The target is a GDP-mannose pyrophosphatase from Cytophagales, or possibly one domain of it. The site is a largely nonpolar surface of β-strands and adjoining loops, with some polar and charged side chains. The binder is an 81-residue helical minibinder.

Target sequence: MHPMNIKGEEILHKGFYTFKKLLVDYKGETLEREQIDIGRVAAALVYNTQRNTYLLVKQYRFGAGQPLQEIVAGMVDNRQNDPQQTIRKEVEEETGYRVDRLEQLMDFYPSPGASTEKVYLYYAEVSQKTAEGVGLIRSMKR

Starting binder: SISEAARVLEDFKENAEKFSANARLFALALVLKEAREKGSEKAEEAAEKAKEIFISGDFDSVSGRVDFLEKAIELLKAIDS

Co-folded model of the target and the binder:
């Protein structure tokens, strides 16, 4: 079995994200692989237990060139280092609802071949609106 | 309820082009949440299958997202069977 070993990296651009090139040893050759260093993301399926609706946010995505409807998500602050606290705050900020219950469902890497991003997926229940949210919210009602 | 969840996923399927590739997270989270609430062995099997399909899948196309949504709906119904 031929192990793949990262021998080094070259930073190609350092902005909000870091774009880099990995130098990888594989089967006796040195290969180059591009990688976007993103970090950790917390995301939540949000359910309003009073209205019996799911809440999504509508957000313009440059990669699609259009608004898309997605679950609530936010970047985990390195200083906080707490995905649960991150998503609790993000849900309250986007929707204006206080989080009544929060449960982690899983974590995973959405695109490990291209990025370092890790997603922590939660289920959140809300009921009482305590503020106007800052997000463009779509309620999925029956 | 599982029937309500399935109806929400049918709406996603009908409008799949308006959702990002990561809208699969909605369907996955829904299956996982409903399975955890049910707590049966069938529910646990459905949850594990949902994770396997999600982790191994390639969902960059609209047809791929529709295929995943159809599987998620089947898994939801299996939880309730």
């Amino acid at each position: 079995m031929h192990p793949m070993n990262i021998k080094g990296e070259e930073i190609l651009h350092k902005g909000f994200y870091t774009f880099k090139k990995l130098l990888v040893d594989y089967k006796g050759e040195t290969l180059e692989r591009e990688q976007i260093d993103i970090g950790r993301v917390a995301a939540a399926l949000v359910y309003n237990t009073q209205r019996n609706t799911y809440l999504l946010v509508k957000q313009y995505r440059f990669g699609a060139g259009q608004p898309l409807q997605e679950i609530v998500a936010g970047m985990v602050d390195n200083r906080q280092n707490d995905p649960q606290q991150t998503i609790r705050k993000e849900v309250e900020e986007e929707t204006g609802y206080r989080v009544d219950r929060l449960e982690q469902l899983m974590d995973f890497y959405p695109s490990p071949g291209a990025s370092t991003e890790k997603v922590y997926l939660y289920y959140a229940e809300v009921s009482q609106k305590t503020a106007e949210g800052v997000g463009l919210i779509r309620s999925m009602k029956r | 309820s599982i029937s309500e969840a399935a109806r929400v996923l049918e709406d996603f399927k009908e409008n799949a082009e308006k959702f990002s590739a990561n809208a699969r997270l909605f369907a996955l989270a829904l299956v996982l949440k409903e399975a955890r609430e049910k707590g049966s062995e069938k529910a646990e099997e459905a949850a594990e299958k949902a994770k396997e399909i999600f982790i191994s899948g390639d969902f960059d196309s609209v047809s791929g997202r529709v295929d995943f949504l159809e599987k998620a709906i089947e898994l939801l119904k299996a939880i309730d069977s």

The binder's second helix lies across the target's L45, Y54, L56, L105, M106 and L121. Its first helix and the following loop meet the target's R142, M140 and L68 to E70, while its third helix reaches the target's M106 and F108. All structures here are predicted, and each effect comes from comparing modelled interfaces, not from measurement. Every design mutates the binder of the current lead, which is initially the starting sequence.

Design 1 combines F19L and F26N. The loop residue F19 rests against the target's L56 and Q69, and F26, in the second helix, covers the target's L45, Y54, L56 and I71. Predicted affinity decreases sharply. L19 only grazes the target's L68, and N26 retains just I71. Removing both rings and placing a polar amide on a nonpolar patch is probably costly, though the two effects cannot be separated.

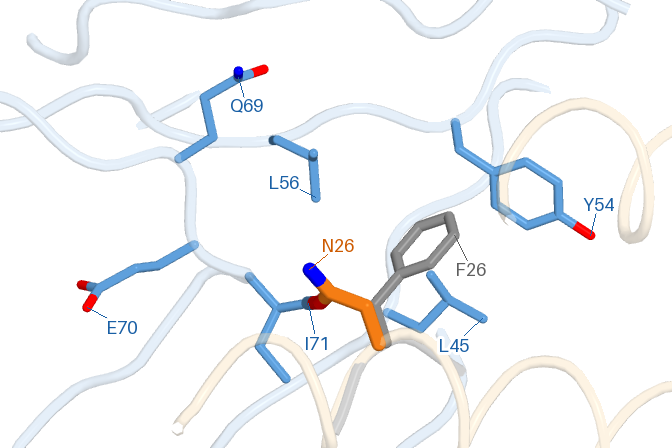
F26N near the target's L45, Y54, L56 and I71, with the old side chain gray, the new one orange and target residues blue. The close-ups each come from a single predicted structure, whose polar contacts are dashed; a bond that most other predictions lack is treated as absent in the text.

Design 2 makes L32E and E34Q in the second helix, where L32 lies against the target's L105 and M106 and E34 brushes its Y54. The result is a decrease in predicted affinity. E32 keeps the leucine's partners, while Q34 has no stable contact. A carboxylate may be unwelcome beside nonpolar residues and near the target's E103, but E34Q could also contribute.

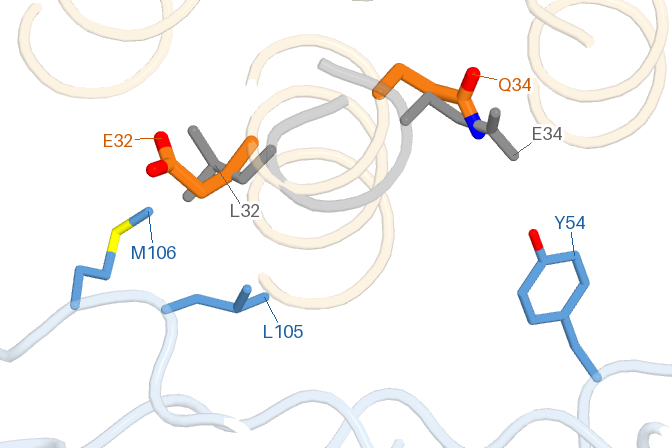
L32E and E34Q with the target's Y54, L105 and M106.

In design 3, F26V replaces the ring over the target's L45, Y54, L56 and I71, and E34S shortens the glutamate at the edge of its Y54. Predicted affinity is essentially unchanged. V26 reaches only I71, and S34 makes no lasting contact. Asparagine kept the same partner in design 1, so that decrease may owe more to polarity or to F19L than to the lost ring at 26.

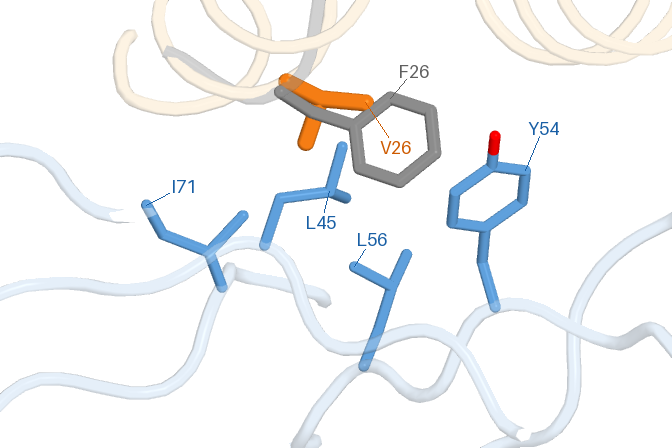
F26V with the target's L45, Y54, L56 and I71.

Design 4 reverses charges in the first helix with E4R and K18E. E4 forms a salt bridge with the target's R142, and K18 skims its P67, L68 and Q69. Predicted affinity holds steady. R4 stays against R142 without the salt bridge, and E18 lightly touches Q69. Neither original charge seems important, perhaps because water screens these peripheral positions.

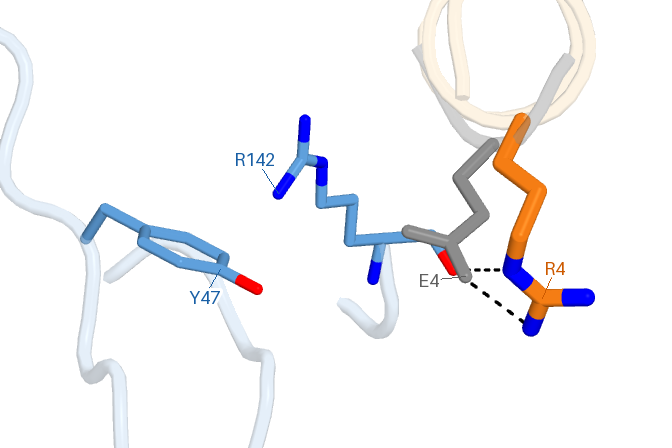
E4R with the target's Y47 and R142.

Design 5 pairs L30Y with F54M. L30, in the second helix, sits on the target's L45 and Y54, while the binder's F54, in the third, meets the target's F108. Here predicted affinity decreases. Y30 keeps Y54 but loses L45, and M54 still reaches F108. Tyrosine may fit the leucine's space poorly, or methionine may be a weak substitute for contact between rings.

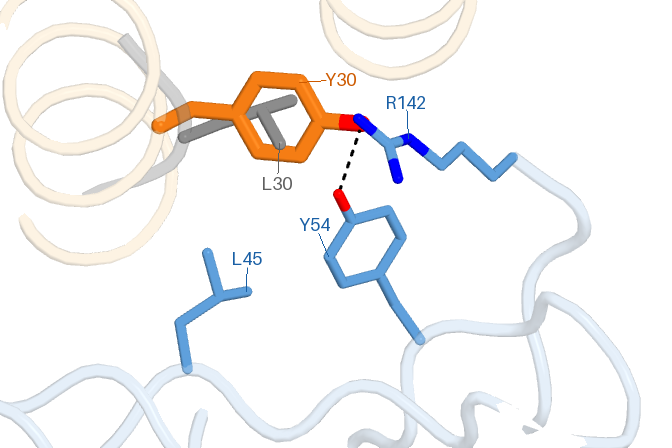
L30Y with the target's L45, Y54 and R142.

Design 6 introduces A29W and F54L. A29 faces the target's L45 and L121 from the middle of the second helix, and F54 leans on the target's F108. A large decrease in predicted affinity follows, and the binder can no longer be placed with confidence. Tryptophan probably cannot fit where a methyl group already touches the strands, although F54L may share the blame.

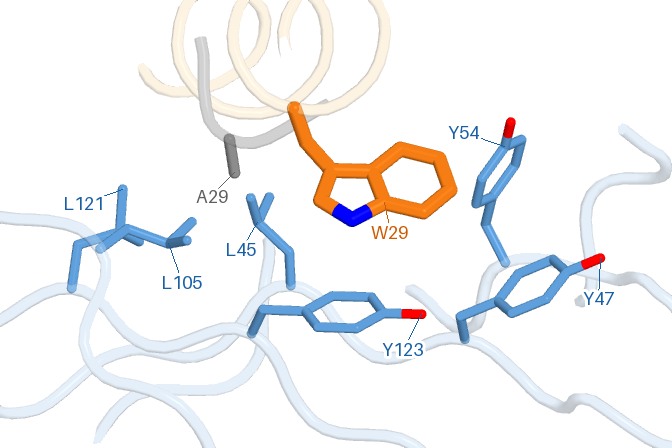
A29W with the target's L45, Y54, L105, L121 and Y123.

Design 7 carries K18M, at the lysine skimming the target's P67 to Q69, and L32I, at the leucine against its L105 and M106. There is no appreciable change in predicted affinity. M18 remains marginal, and I32 keeps both partners, as might be expected of an aliphatic side chain of the same size.

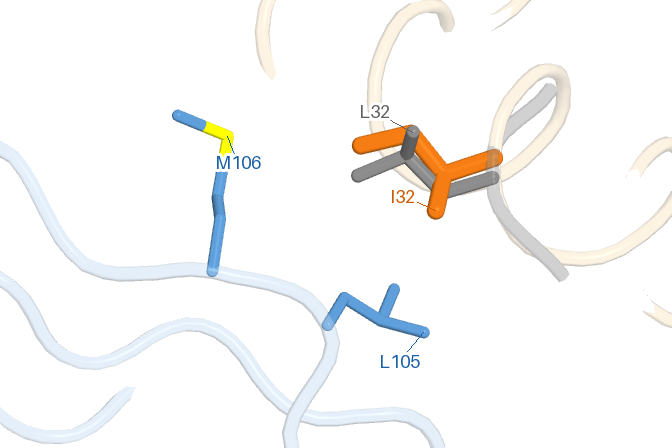
L32I with the target's L105 and M106.

In design 8, E4L replaces the salt-bridge partner of the target's R142, and K51E reverses a third-helix charge beside the target's M106. Predicted affinity stays about level. L4 touches the target's Y54 and R142, and E51 still meets M106. The salt bridge again looks dispensable, and the contact at 51 may rely on the side chain's carbons more than its charge.

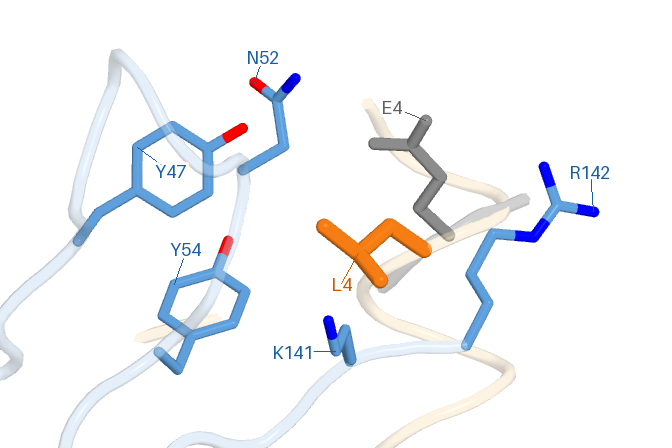
E4L with the target's Y47, Y54 and R142.

Design 9 makes V8I and L30I. V8, in the first helix, touches the target's Y54, and L30 contacts both that tyrosine and L45. The pair leaves predicted affinity much as it was. I8 additionally reaches the target's R142, and I30 preserves the leucine's contacts. Both mutations keep branched, nonpolar side chains, which probably explains the tolerance.

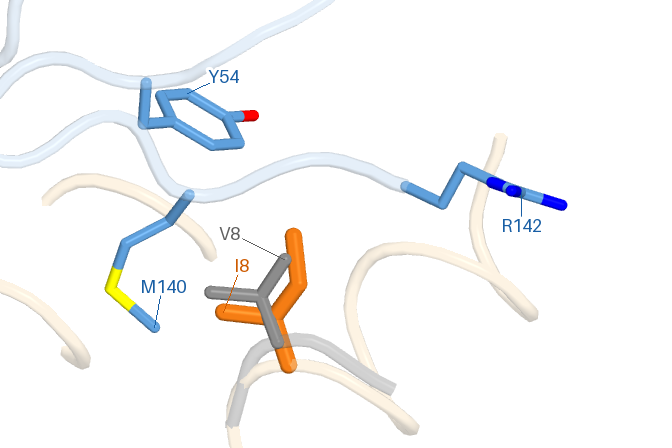
V8I with the target's Y54, M140 and R142.

Design 10 alters the end of the second helix with K33M and R36N. K33 hydrogen-bonds to the target's Y54 and lies along its Y123. R36 rests on the target's L105, forms a salt bridge with E103 and hydrogen-bonds to the Q104 backbone. Predicted affinity decreases. M33 touches both tyrosines without the hydrogen bond, and N36 offers only a hydrogen bond to E103. Short, neutral asparagine probably cannot replace arginine's reach and charge, though K33M may also matter.

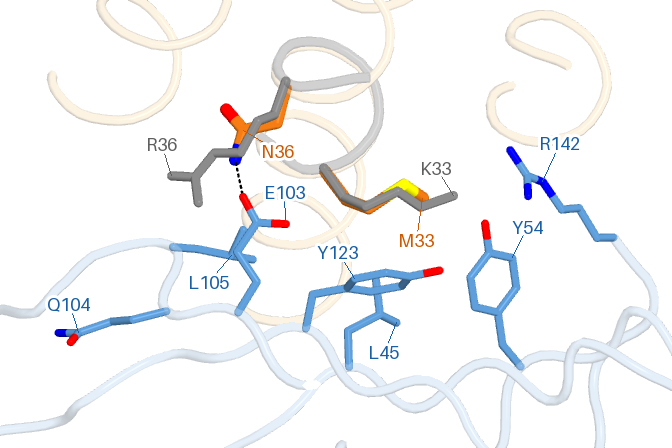
K33M and R36N with the target's Y54, E103, Q104, L105 and Y123.

Design 11 applies K33I and R36W to the same lysine, beside the target's Y54 and Y123, and the same arginine, bound to its E103 to L105. This combination also decreases predicted affinity. I33 contacts the target's L45 and Y123, while W36 moves to R101 and Y123. Nonpolar contact apparently does not compensate for the lost salt bridge and hydrogen bonds.

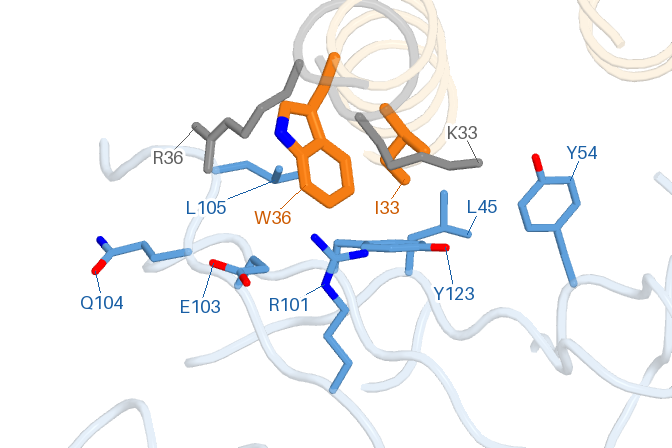
K33I and R36W with the target's L45, R101, E103 and Y123.

Design 12 adds hydroxyl groups through F12Y and F19Y. F12, in the first helix, touches the target's L56, and F19 touches its L56 and Q69. Little happens to predicted affinity. Y12 keeps L56, gains the target's M140 and hydrogen-bonds to the Q69 backbone, whereas Y19 only brushes L68. A gain at 12 may offset a loss at 19, or both may be minor.

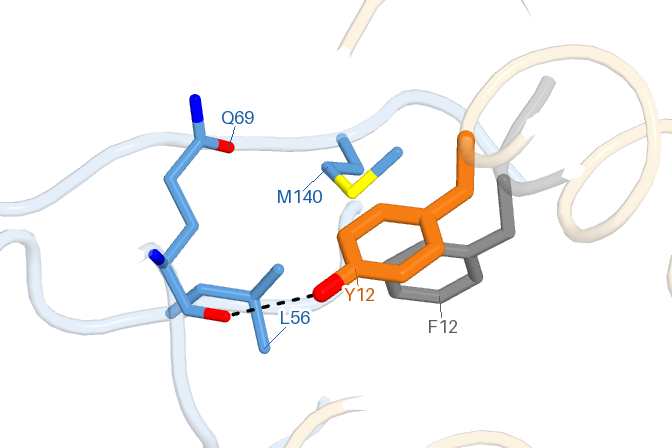
F12Y with the target's L56, Q69 and M140.

Design 13 consists of L30E and K33D, replacing the leucine on the target's L45 and Y54 and the lysine beside its Y54 and Y123. Predicted affinity decreases steeply, and no reliable binding arrangement emerges. The likely cause is the cost of stripping water from carboxylates pressed against a largely nonpolar surface.

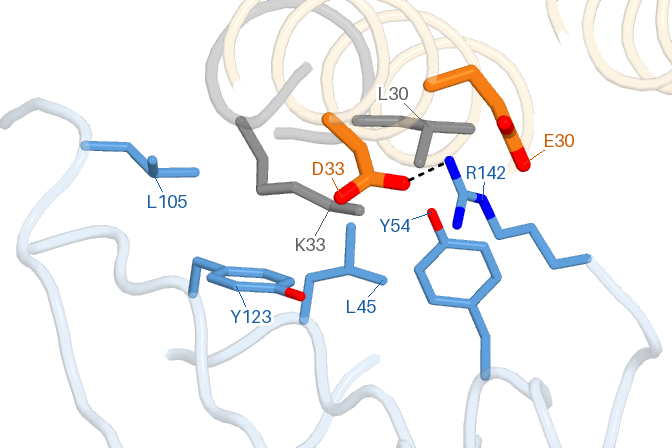
L30E and K33D with the target's L45, Y54 and Y123.

Design 14 combines K18R, at the fringe of the target's P67 to Q69, with F26V, at the ring over its L45, Y54, L56 and I71. Predicted affinity barely moves. R18 has no consistent partner, and V26 just grazes L56 and I71. As in design 3, the contacts do not explain why losing so much packing costs so little.

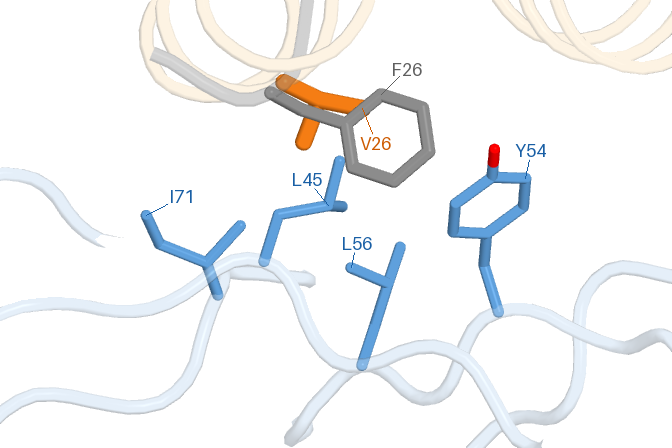
F26V with the target's L45, Y54, L56 and I71.

Design 15 joins L32Y, at the leucine against the target's L105 and M106, to E34Q, at the glutamate brushing its Y54. A decrease in predicted affinity results. Y32 keeps both partners, and Q34 has none. The ring may be too bulky, but design 2 also contains E34Q, so that mutation could underlie both decreases despite the tolerance of serine there.

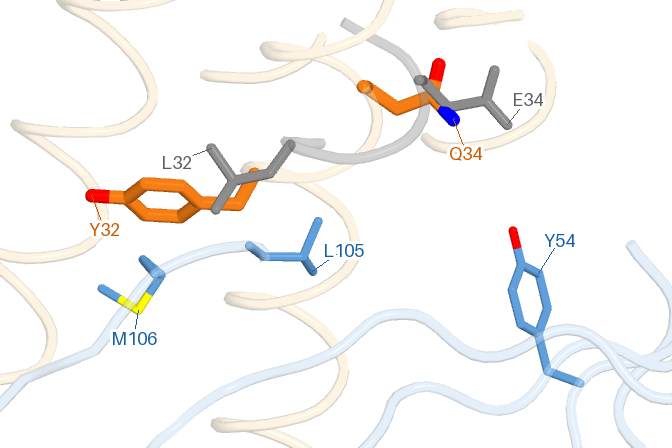
L32Y and E34Q with the target's Y54, L105 and M106.

Design 16 makes L30F and L32F, replacing the leucines that meet the target's L45 and Y54 and its L105 and M106, respectively. Predicted affinity decreases markedly. F30 retains its partners, but F32 loses L105. Together with the tyrosine variants and the tolerated isoleucines, this suggests that rigid rings keep the helix from settling against the strands.

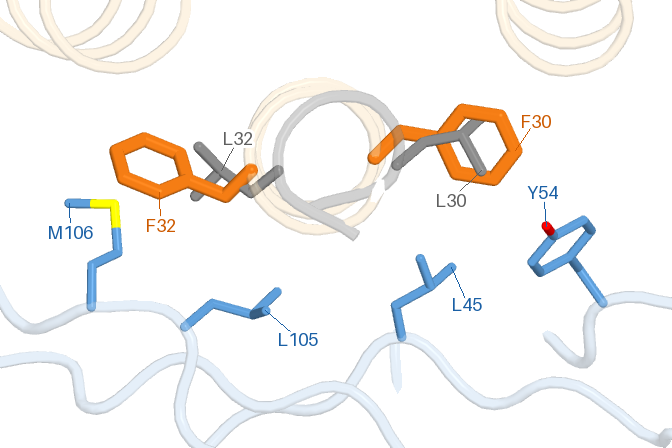
L30F and L32F with the target's L45, Y54, L105 and M106.

In design 17, V8A trims the valine touching the target's Y54, and L32K replaces the leucine on its L105 and M106. Predicted affinity increases, and this design becomes the current lead. Both new residues keep their partners. The binder's S20 gains a backbone hydrogen bond with the target's Q69, and its L28 and K51 reach the target's F108, although F26 loses I71. Lysine's flexible chain may preserve packing while its charge suits the nearby target E103, and alanine may let the binder settle closer. Neither mutation is tested alone.

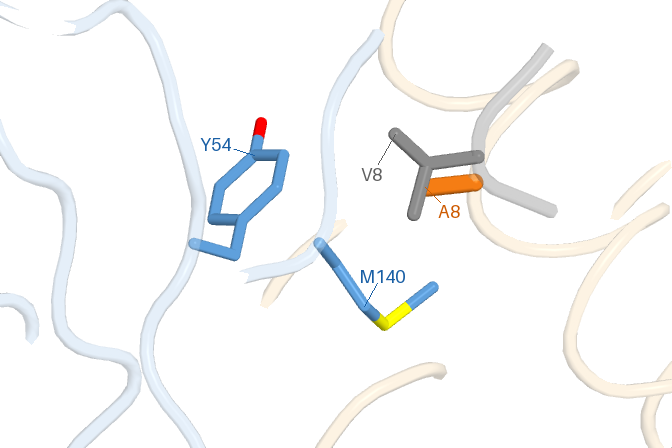
V8A with the target's Y54 and M140.

Design 18 adds K18S and A23I. In the current lead, K18 shares a backbone hydrogen bond with the target's Q69, and A23, early in the second helix, has no stable contact. Predicted affinity increases, making this the current lead, with V8A and L32K retained. S18 keeps the backbone bond and adds a further hydrogen bond to Q69. I23 reaches the target's L56, and the binder's F26 regains I71. A short hydroxyl side chain may bond where the longer residues tried at 18 do not, and isoleucine probably fills unused nonpolar space. Either could account for the gain.

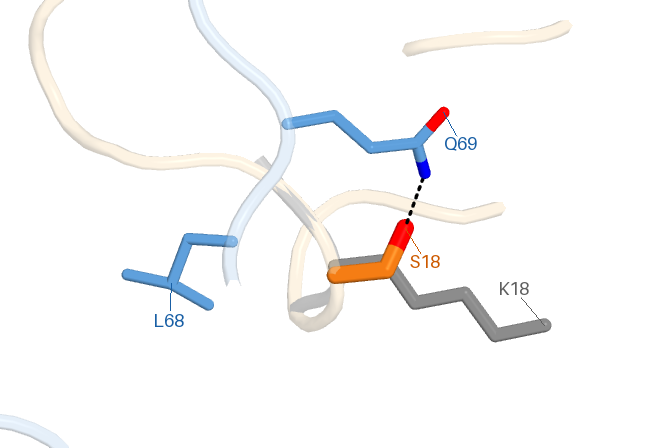
K18S with the target's L68 and Q69.

Design 19 introduces E4Q and F54H. In the current lead, E4 only grazes the target's R142, while F54 lies against the target's F108 and P110. The decrease in predicted affinity is large. Q4 hydrogen-bonds to the target's Y47 and N52 backbone and touches its Y54. H54 keeps its partners, but the binder's K51 loses the target's F108, and its I55 loses F108 and P112. Since position 4 tolerated earlier mutations, the likelier cause is that polar histidine loosens the third helix's nonpolar packing.

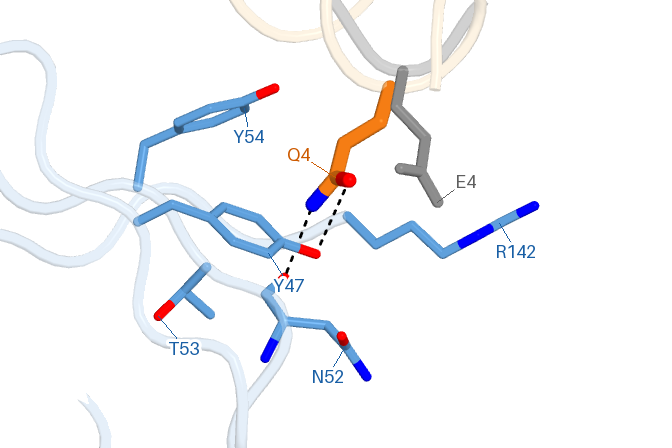
E4Q with the target's Y47, N52, Y54 and R142.

Design 18 is therefore the best overall, carrying V8A, K18S, A23I and L32K. Its interface is modelled with confidence, and its predicted affinity exceeds that of the starting binder.

Final binder: SISEAARALEDFKENAESFSANIRLFALALVKKEAREKGSEKAEEAAEKAKEIFISGDFDSVSGRVDFLEKAIELLKAIDS

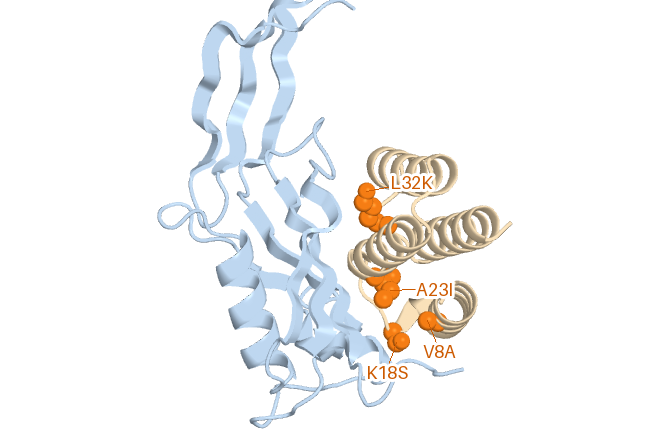
The final complex, with the target pale blue, the binder pale orange and side chains that differ from the start as orange spheres.

Against this target, the predictions favor a closely fitted second helix, with L25 and L28 toward the target's F108, a small residue at 29, and leucine or isoleucine at 30 over the target's L45 and Y54. Lysine at 32, paired with alanine at 8, is preferred beside the target's L105 and M106. Long, basic side chains suit 33 and 36, with R36 engaging the target's E103 and nearby backbone. Serine at 18 and isoleucine at 23 are favored together, engaging the target's Q69 and L56. Phenylalanine is the safest choice at binder position 54, since every replacement accompanies a predicted decrease, though always alongside another mutation.

Positions 4 and 51 appear permissive, and 26 accepts valine. The predictions argue against bulk at 29, aromatic rings at 30 and 32, acidic residues at 30, 32 and 33, glutamine at 34, and asparagine at 26 combined with loss of the ring at 19. Because all mutations come in pairs, these preferences for individual positions remain inferences.